Client: The target is a PIN family toxin component of a toxin-antitoxin system from Verrucomicrobiota.

Target sequence: MIPVVVDCNVVMAACGWRSEPYFCLVAMARRQVRAFITERIEEECRRVARRMEADRIFTRSPWPMLNWYLAACDRVQASPVGKRRSRDASDDEYLACALAAKADLVVSRDPDLLALEKPFGISIVTPRQLLSRLSFDG

Starting minibinder: SLRERIKRLARENPEFAFLFFLLMEASQDGDEEAERRLLERIYEILGGDREFFRAFLEFFREMQQP

Predicted structure:
């Protein structure tokens, strides 16, 4: 099982559409991936889902898939990583989570996060890149 | 807790773990026929334990809401 941290926006895409983010959750359900989360990341996921739902971005309820994801994640307590490494404070939380979980991968489509060069030895990969690794390792 | 029992069962039984994911998927899609079939299969995996199944069904319904 590959330990990962998943960017909230990847989770939202997985909950709304049958695309590469969704197939990352299928990999999680098949026990190919072990996703870790902090309380702050969970709160962010719920807040973003409510906002997207209120803005009618979803064509179907995100809650069954999101609640499955949140229940399936392993929880860790993370310490702040100090100075901001990205323009988005939630990006720092993903790195802190990965450090606490000893996960070497963060799954994201955020260009600002992807532009970082292996912060703390953590690789930032897209959903497609994660799925490609599972195909070659499987 | 109920969540811990379900999480433990998912770790111990890969078929249950994947059926649970498919159940959430069916619920999200509004596929009532698939939902029913998945619940029947889960009931069998639970050994026909009506008390645990009733608790699981309550949990499943909570999982459909914010």
């Amino acid at each position: 099982m590959i330990p990962v941290v998943v960017d909230c926006n990847v989770v939202m895409a997985a909950c709304g559409w049958r695309s590469e983010p969704y197939f990352c959750l299928v990999a999680m359900a098949r026990r190919q991936v072990r996703a870790f989360i902090t309380e702050r990341i969970e709160e962010e996921c719920r807040r973003v889902a409510r906002r997207m739902e209120a803005d009618r971005i979803f064509t179907r309820s995100p809650w069954p898939m999101l609640n499955w994801y949140l229940a399936a994640c392993d929880r860790v307590q993370a310490s702040p990583v100090g100075k901001r490494r990205s323009r988005d404070a939630s990006d720092d939380e993903y790195l802190a989570c990965a450090l606490a979980a000893k996960a070497d991968l963060v799954v994201s489509r955020d260009p600002d996060l992807l532009a970082l060069e292996k912060p703390f030895g953590i690789s930032i990969v897209t959903p497609r890149q994660l799925l490609s690794r599972l195909s070659f390792d499987g | 807790s109920l969540r811990e029992r379900i999480k433990r069962l998912a770790r111990e039984n890969p078929e249950f773990a994947f059926l649970f994911f498919l159940l959430m998927e069916a619920s999200q899609d509004g596929d009532e026929e698939a939902e029913r079939r998945l619940l029947e299969r889960i009931y069998e995996i639970l050994g026909g334990d009506r008390e645990f199944f009733r608790a699981f069904l309550e949990f499943f319904r909570e999982m459909q809401q914010p």

Consultant: Every structure and outcome here comes from computational prediction, with nothing measured in a lab.

Client: What does Asn13Asp do? The binder's Asn13 sits in a loop, with no lasting target contact.

Consultant: It is predicted to impair binding. Asp13 makes no steady contact either, so the contacts leave the loss unexplained.

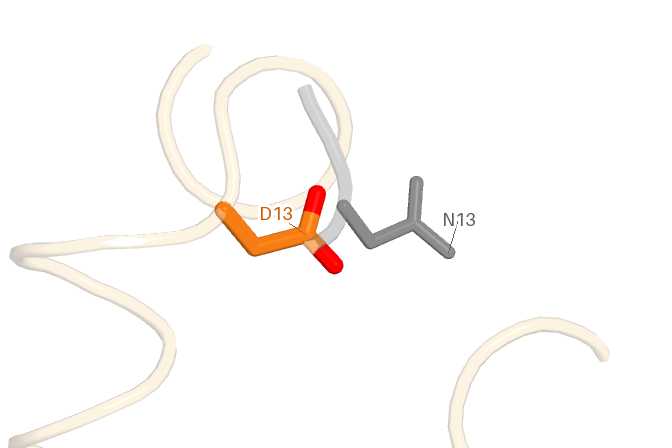
Asn13Asp, with no target residue near enough to draw; close-ups show old side chains gray, new ones orange and target residues blue. Each close-up shows one of several predicted models, with close polar atoms joined by dashes; the discussion ignores those that don't recur across predictions.

Client: What about Arg11Met + Ala17Val + Met24Gln + Pro66Val? Arg11's backbone hydrogen-bonds to target Arg31, which Ala17 grazes. Met24 rests on target Pro64 and Trp68, and Pro66 on target Trp63.

Consultant: Together they are predicted to impair binding severely, and no reliable complex emerges. Polar glutamine may suit that nonpolar patch poorly, but no mutation can be singled out.

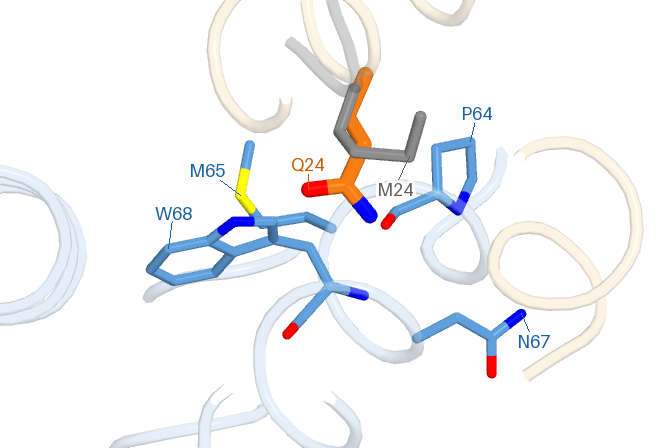
Met24Gln, overlaid on the earlier pose, with target Pro64, Met65, Asn67 and Trp68.

Client: And Lys7Ala + Phe21Val + Met24Leu + Met63Glu? Lys7 brushes target Ala71, and Phe21 nestles among target Tyr22, Leu25, Val26, Ala29, Met65 and Trp68. Met24 touches target Pro64 and Trp68, and Met63 target Asn67 and Trp68.

Consultant: This set is also predicted to impair binding badly, leaving the pose uncertain. Valine probably cannot fill Phe21's hydrophobic pocket, though the other mutations may contribute.

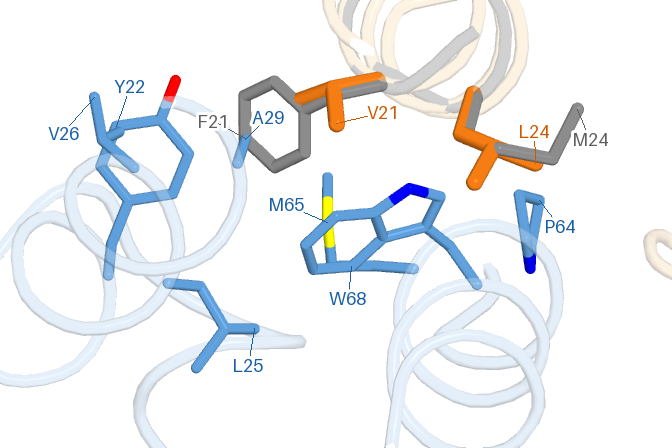
Phe21Val + Met24Leu, overlaid on the earlier pose, with target Tyr22, Leu25, Val26, Ala29, Pro64, Met65 and Trp68.

Client: How does Ala10Val fare? In helix 1, Ala10 makes just a backbone hydrogen bond to target Arg31.

Consultant: It is predicted to improve binding and becomes the current lead. Val10 keeps that bond and reaches target Ala71 and Ala72, whose small side chains probably leave room for more hydrocarbon. Binder Ala17 also gains a backbone hydrogen bond to target Trp68.

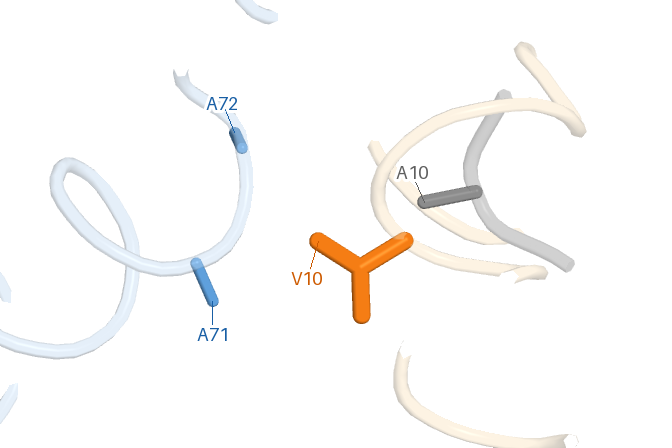
Ala10Val, with the old binder overlaid on the new pose, beside target Ala71 and Ala72.

Client: What happens with Met24Ala? In the current lead, this helix 2 methionine lies against target Pro64.

Consultant: The mutation is predicted to impair binding sharply. Ala24 still touches that proline, but a methyl group likely leaves space unfilled. Binder Val10 also loses target Ala71, suggesting a shifted fit.

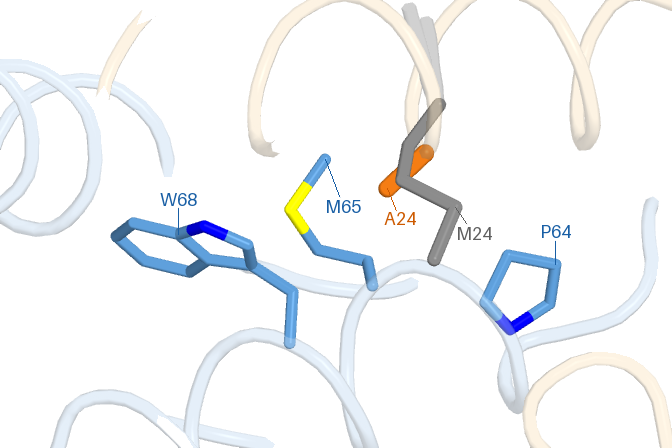
Met24Ala beside target Pro64, Met65 and Trp68.

Client: And Phe18Glu? Phe18, in helix 2, leans on target Ala29 and Arg30.

Consultant: That is predicted to impair binding. Glu18 forms a salt bridge with target Arg30, which in this setting apparently fails to repay the lost ring packing.

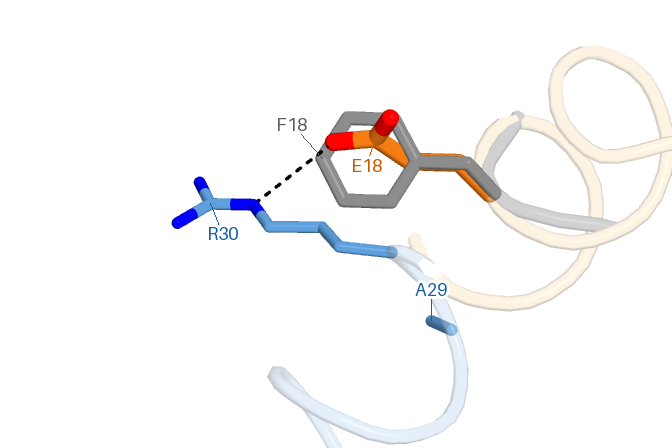
Phe18Glu beside target Ala29 and Arg30.

Client: Does Leu2Ala matter? Leu2, early in helix 1, has no persistent contact with the target.

Consultant: It is predicted to impair binding, although Ala2 is equally uninvolved. The interface offers no explanation; perhaps leucine supports the binder's own fold.

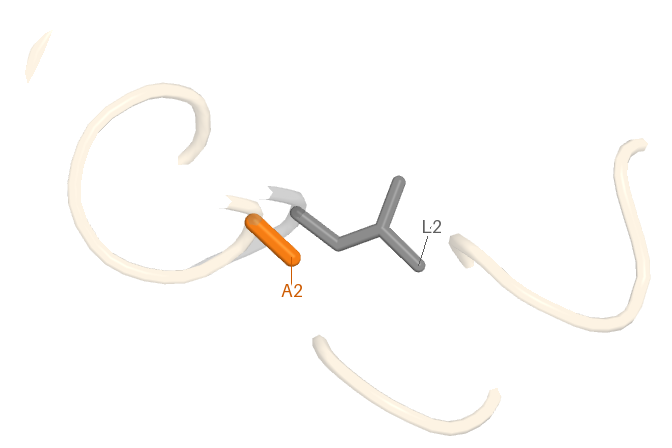
Leu2Ala, with no target residue close enough to show.

Client: What of Glu12Met + Phe18Tyr + Phe20Trp + Gln64Val? On the target, Glu12 skims Arg31, Phe18 covers Ala29 and Arg30, Phe20 meets Trp68, and Gln64 meets Pro64.

Consultant: The combination is predicted to impair binding greatly. Met12 has no steady contact, yet the others keep their partners, Tyr18 adds a hydrogen bond to target Arg30, and Trp20 reaches target Ala71. The contacts don't account for the drop.

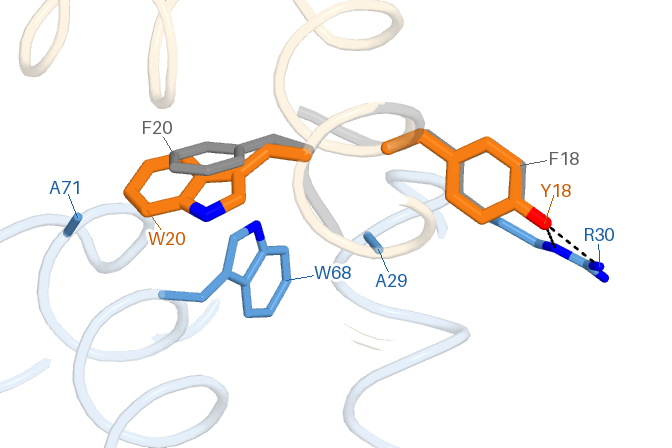
Phe18Tyr + Phe20Trp beside target Ala29, Arg30, Trp68 and Ala71.

Client: How about Ala17Ser + Phe18Glu + Glu25Arg + Ser27Ala? Ala17's backbone bonds to target Trp68, and Phe18 lies on target Ala29 and Arg30. Glu25 forms salt bridges with target Arg18 and Arg60 and touches target Tyr22 and Met65. Ser27 has no stable partner.

Consultant: This variant is predicted to improve binding, so all four mutations enter the current lead. Ser17 keeps the backbone bond, Glu18 pairs with target Arg30, and Ala27 stays free. Arg25 lies against target Arg18 and Tyr22, hydrogen-bonding to the tyrosine; arginines can stack despite their like charges. Binder Gln28 trades its hydrogen bond to target Arg60 for bonds to target Arg18 and the Cys15 backbone. Since Phe18Glu alone was unfavorable, its companions may offset it or change its setting.

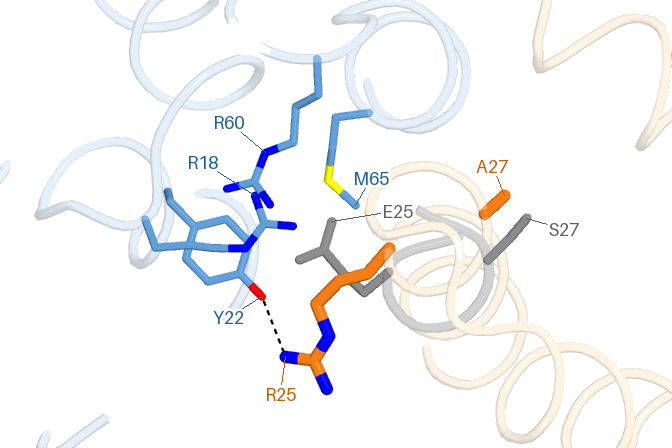
Glu25Arg + Ser27Ala with target Arg18, Tyr22, Arg60 and Met65.

Client: What does Val10Ile do, given that Val10 sits against target Ala71 and Ala72?

Consultant: Isoleucine is predicted to improve binding and is carried into the current lead. It contacts target Trp68 and Ala72, its extra carbon probably fitting the nonpolar surface better. Binder Arg11 gains a salt bridge to target Asp74, while binder Ser17 switches from target Trp68 to Ala29 and Arg31.

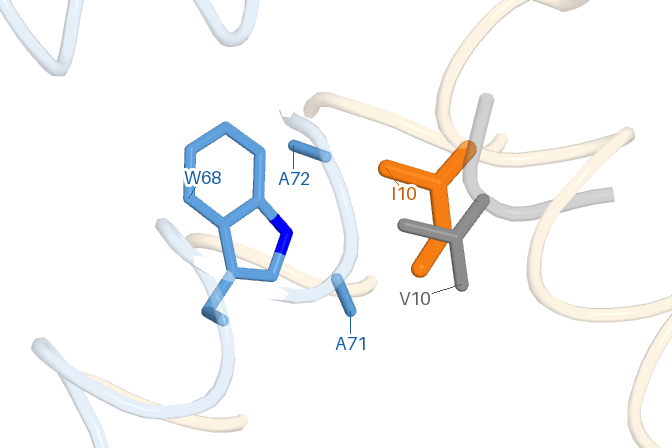
Val10Ile beside target Trp68, Ala71 and Ala72.

Client: And Gln65Asn? This loop residue hydrogen-bonds through its backbone to target Asn67.

Consultant: Predicted binding is essentially unchanged, and the current lead stays. Asn65 keeps the bond, which presumably depends little on side-chain length.

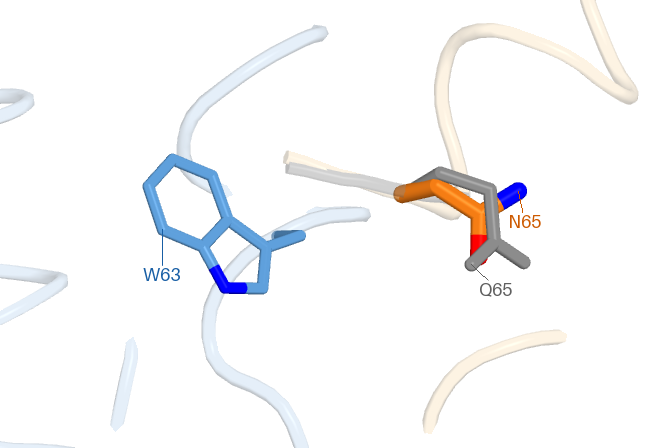
Gln65Asn near target Trp63.

Client: What about Ile10Ala + Ser17Gln + Phe20Leu + Arg25Glu? Ile10 touches target Trp68 and Ala72, and Ser17 target Ala29 and Arg31. Phe20 rests on target Trp68, and Arg25 on target Arg18 and Tyr22.

Consultant: These are predicted to impair binding heavily. Gln17 hydrogen-bonds to target Arg31, Leu20 still meets target Trp68, and Glu25 pairs with target Arg18. However, Ala10 only grazes the target, and binder Arg11 loses its hold on target Arg31, Ala72 and Asp74. A loosened helix 1 is a plausible cause, though no mutation is isolated.

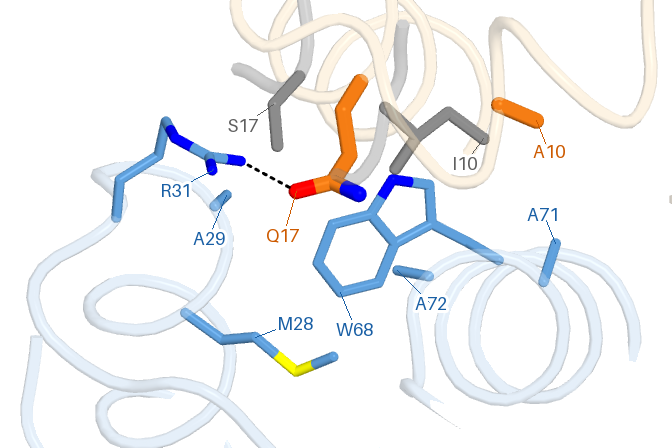
Ser17Gln + Ile10Ala with target Met28, Ala29, Arg31, Trp68, Ala71 and Ala72.

Client: How does Glu62Met do? Glu62, in helix 4, only brushes target Asn67.

Consultant: It is predicted to leave binding about the same and is not kept. Met62 makes the same glancing contact, so charge probably matters little here.

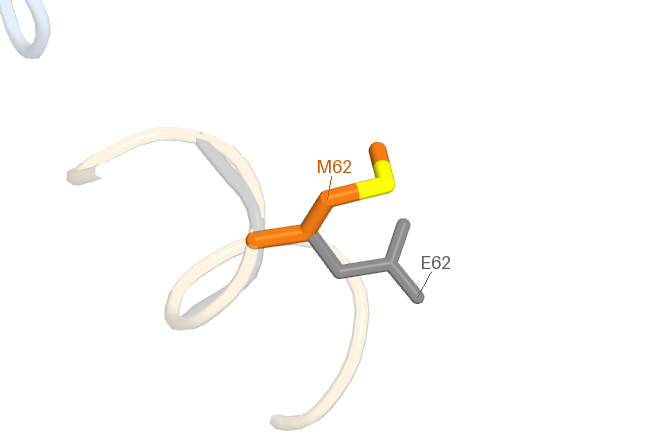
Glu62Met, with no target residue within drawing range.

Client: And Met24Glu + Gln28Val + Glu62Gln + Pro66Ile? Met24 lies on target Pro64 and Trp68. Gln28 hydrogen-bonds to target Arg18 and the backbones of target Cys15 and Ser61. Glu62 skims target Asn67, and Pro66 rests on target Trp63.

Consultant: The variant is predicted to impair binding drastically, with no dependable pose. Glutamate would put charge on a nonpolar patch, and valine's side chain cannot hydrogen-bond, but the individual effects remain unknown.

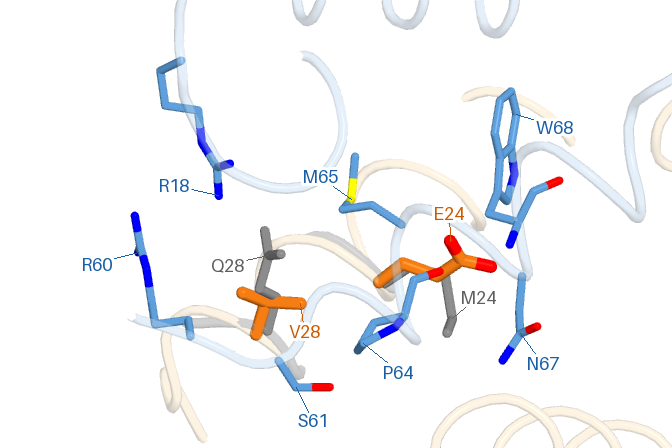
Gln28Val + Met24Glu, overlaid on the earlier pose, with target Arg18, Arg60, Ser61, Pro64, Met65, Asn67 and Trp68.

Client: What happens with Ser17Val? Ser17, in helix 2, hydrogen-bonds to the backbone of target Ala29 and touches target Arg31.

Consultant: By itself it is predicted to impair binding severely, and the binder has no trustworthy placement. Alanine also lacks a hydroxyl yet was accommodated, so crowding by branched valine seems the likelier reason. That may also have affected the earlier variant containing Ala17Val.

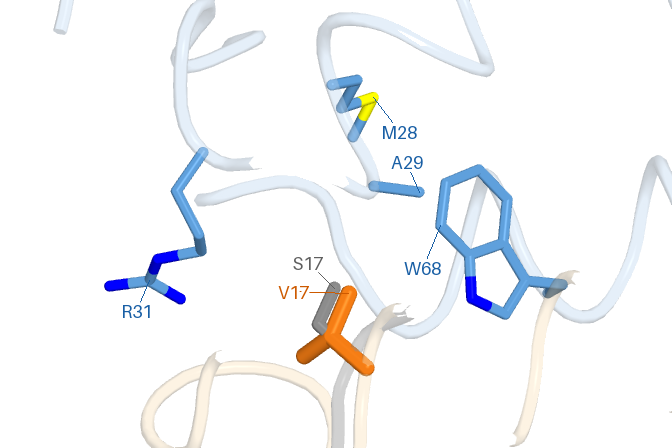
Ser17Val with target Met28, Ala29, Arg31 and Trp68.

Client: And Phe20Tyr? Phe20, also in helix 2, sits against target Trp68.

Consultant: The added hydroxyl is predicted to impair binding. Tyr20 keeps that contact, but binder Ile10 and Met24 lose theirs with the tryptophan, and the salt bridge from binder Arg11 to target Asp74 disappears. The more polar ring may unsettle this hydrophobic cluster.

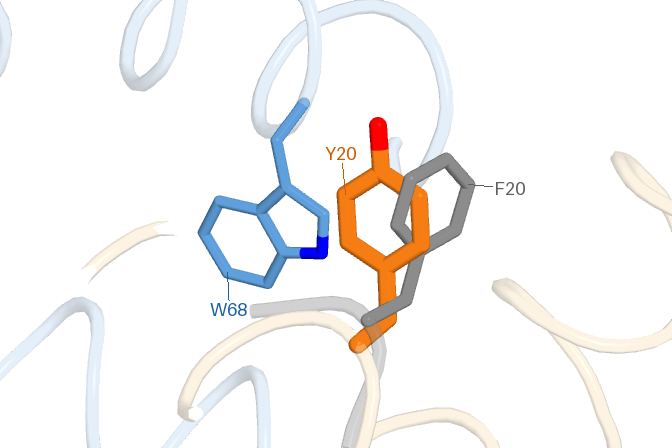
Phe20Tyr beside target Trp68.

Client: Which design comes out best overall?

Consultant: The current lead, carrying Ala10Ile + Ala17Ser + Phe18Glu + Glu25Arg + Ser27Ala. It is predicted to bind far better than the start, with a confidently modelled interface.

Final sequence: SLRERIKRLIRENPEFSELFFLLMRAAQDGDEEAERRLLERIYEILGGDREFFRAFLEFFREMQQP

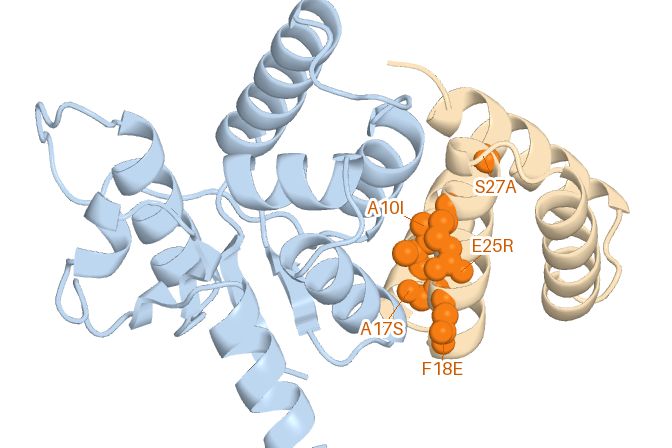
The final complex, with the target pale blue, the binder pale orange and side chains that differ from the start as orange spheres.

Client: So what does this target want from a binder?

Consultant: The predictions favor a hydrophobic cluster around target Trp68: isoleucine at binder position 10, phenylalanines at 20 and 21, and methionines at 24 and 63. Phe21 makes the broadest contact, although it and Met63 were only changed in combination. Position 17 appears to need something small, such as serine or alanine.

Around that core, the favored design has polar anchors. Binder Arg11 pairs with target Asp74, Glu18 with target Arg30, and Asp29 with target Arg18 and Arg60. Binder Arg25 lies along target Arg18 and Tyr22, and Gln28 bonds to the target's backbone. None is shown to help on its own. Binder positions 62 and 65 tolerate the swaps tried.

The predictions argue against valine at 17, alanine at 24, tyrosine at 20, and assuming that a new salt bridge repays lost packing. They also favor keeping binder Leu2 and Asn13, even though neither steadily touches the target.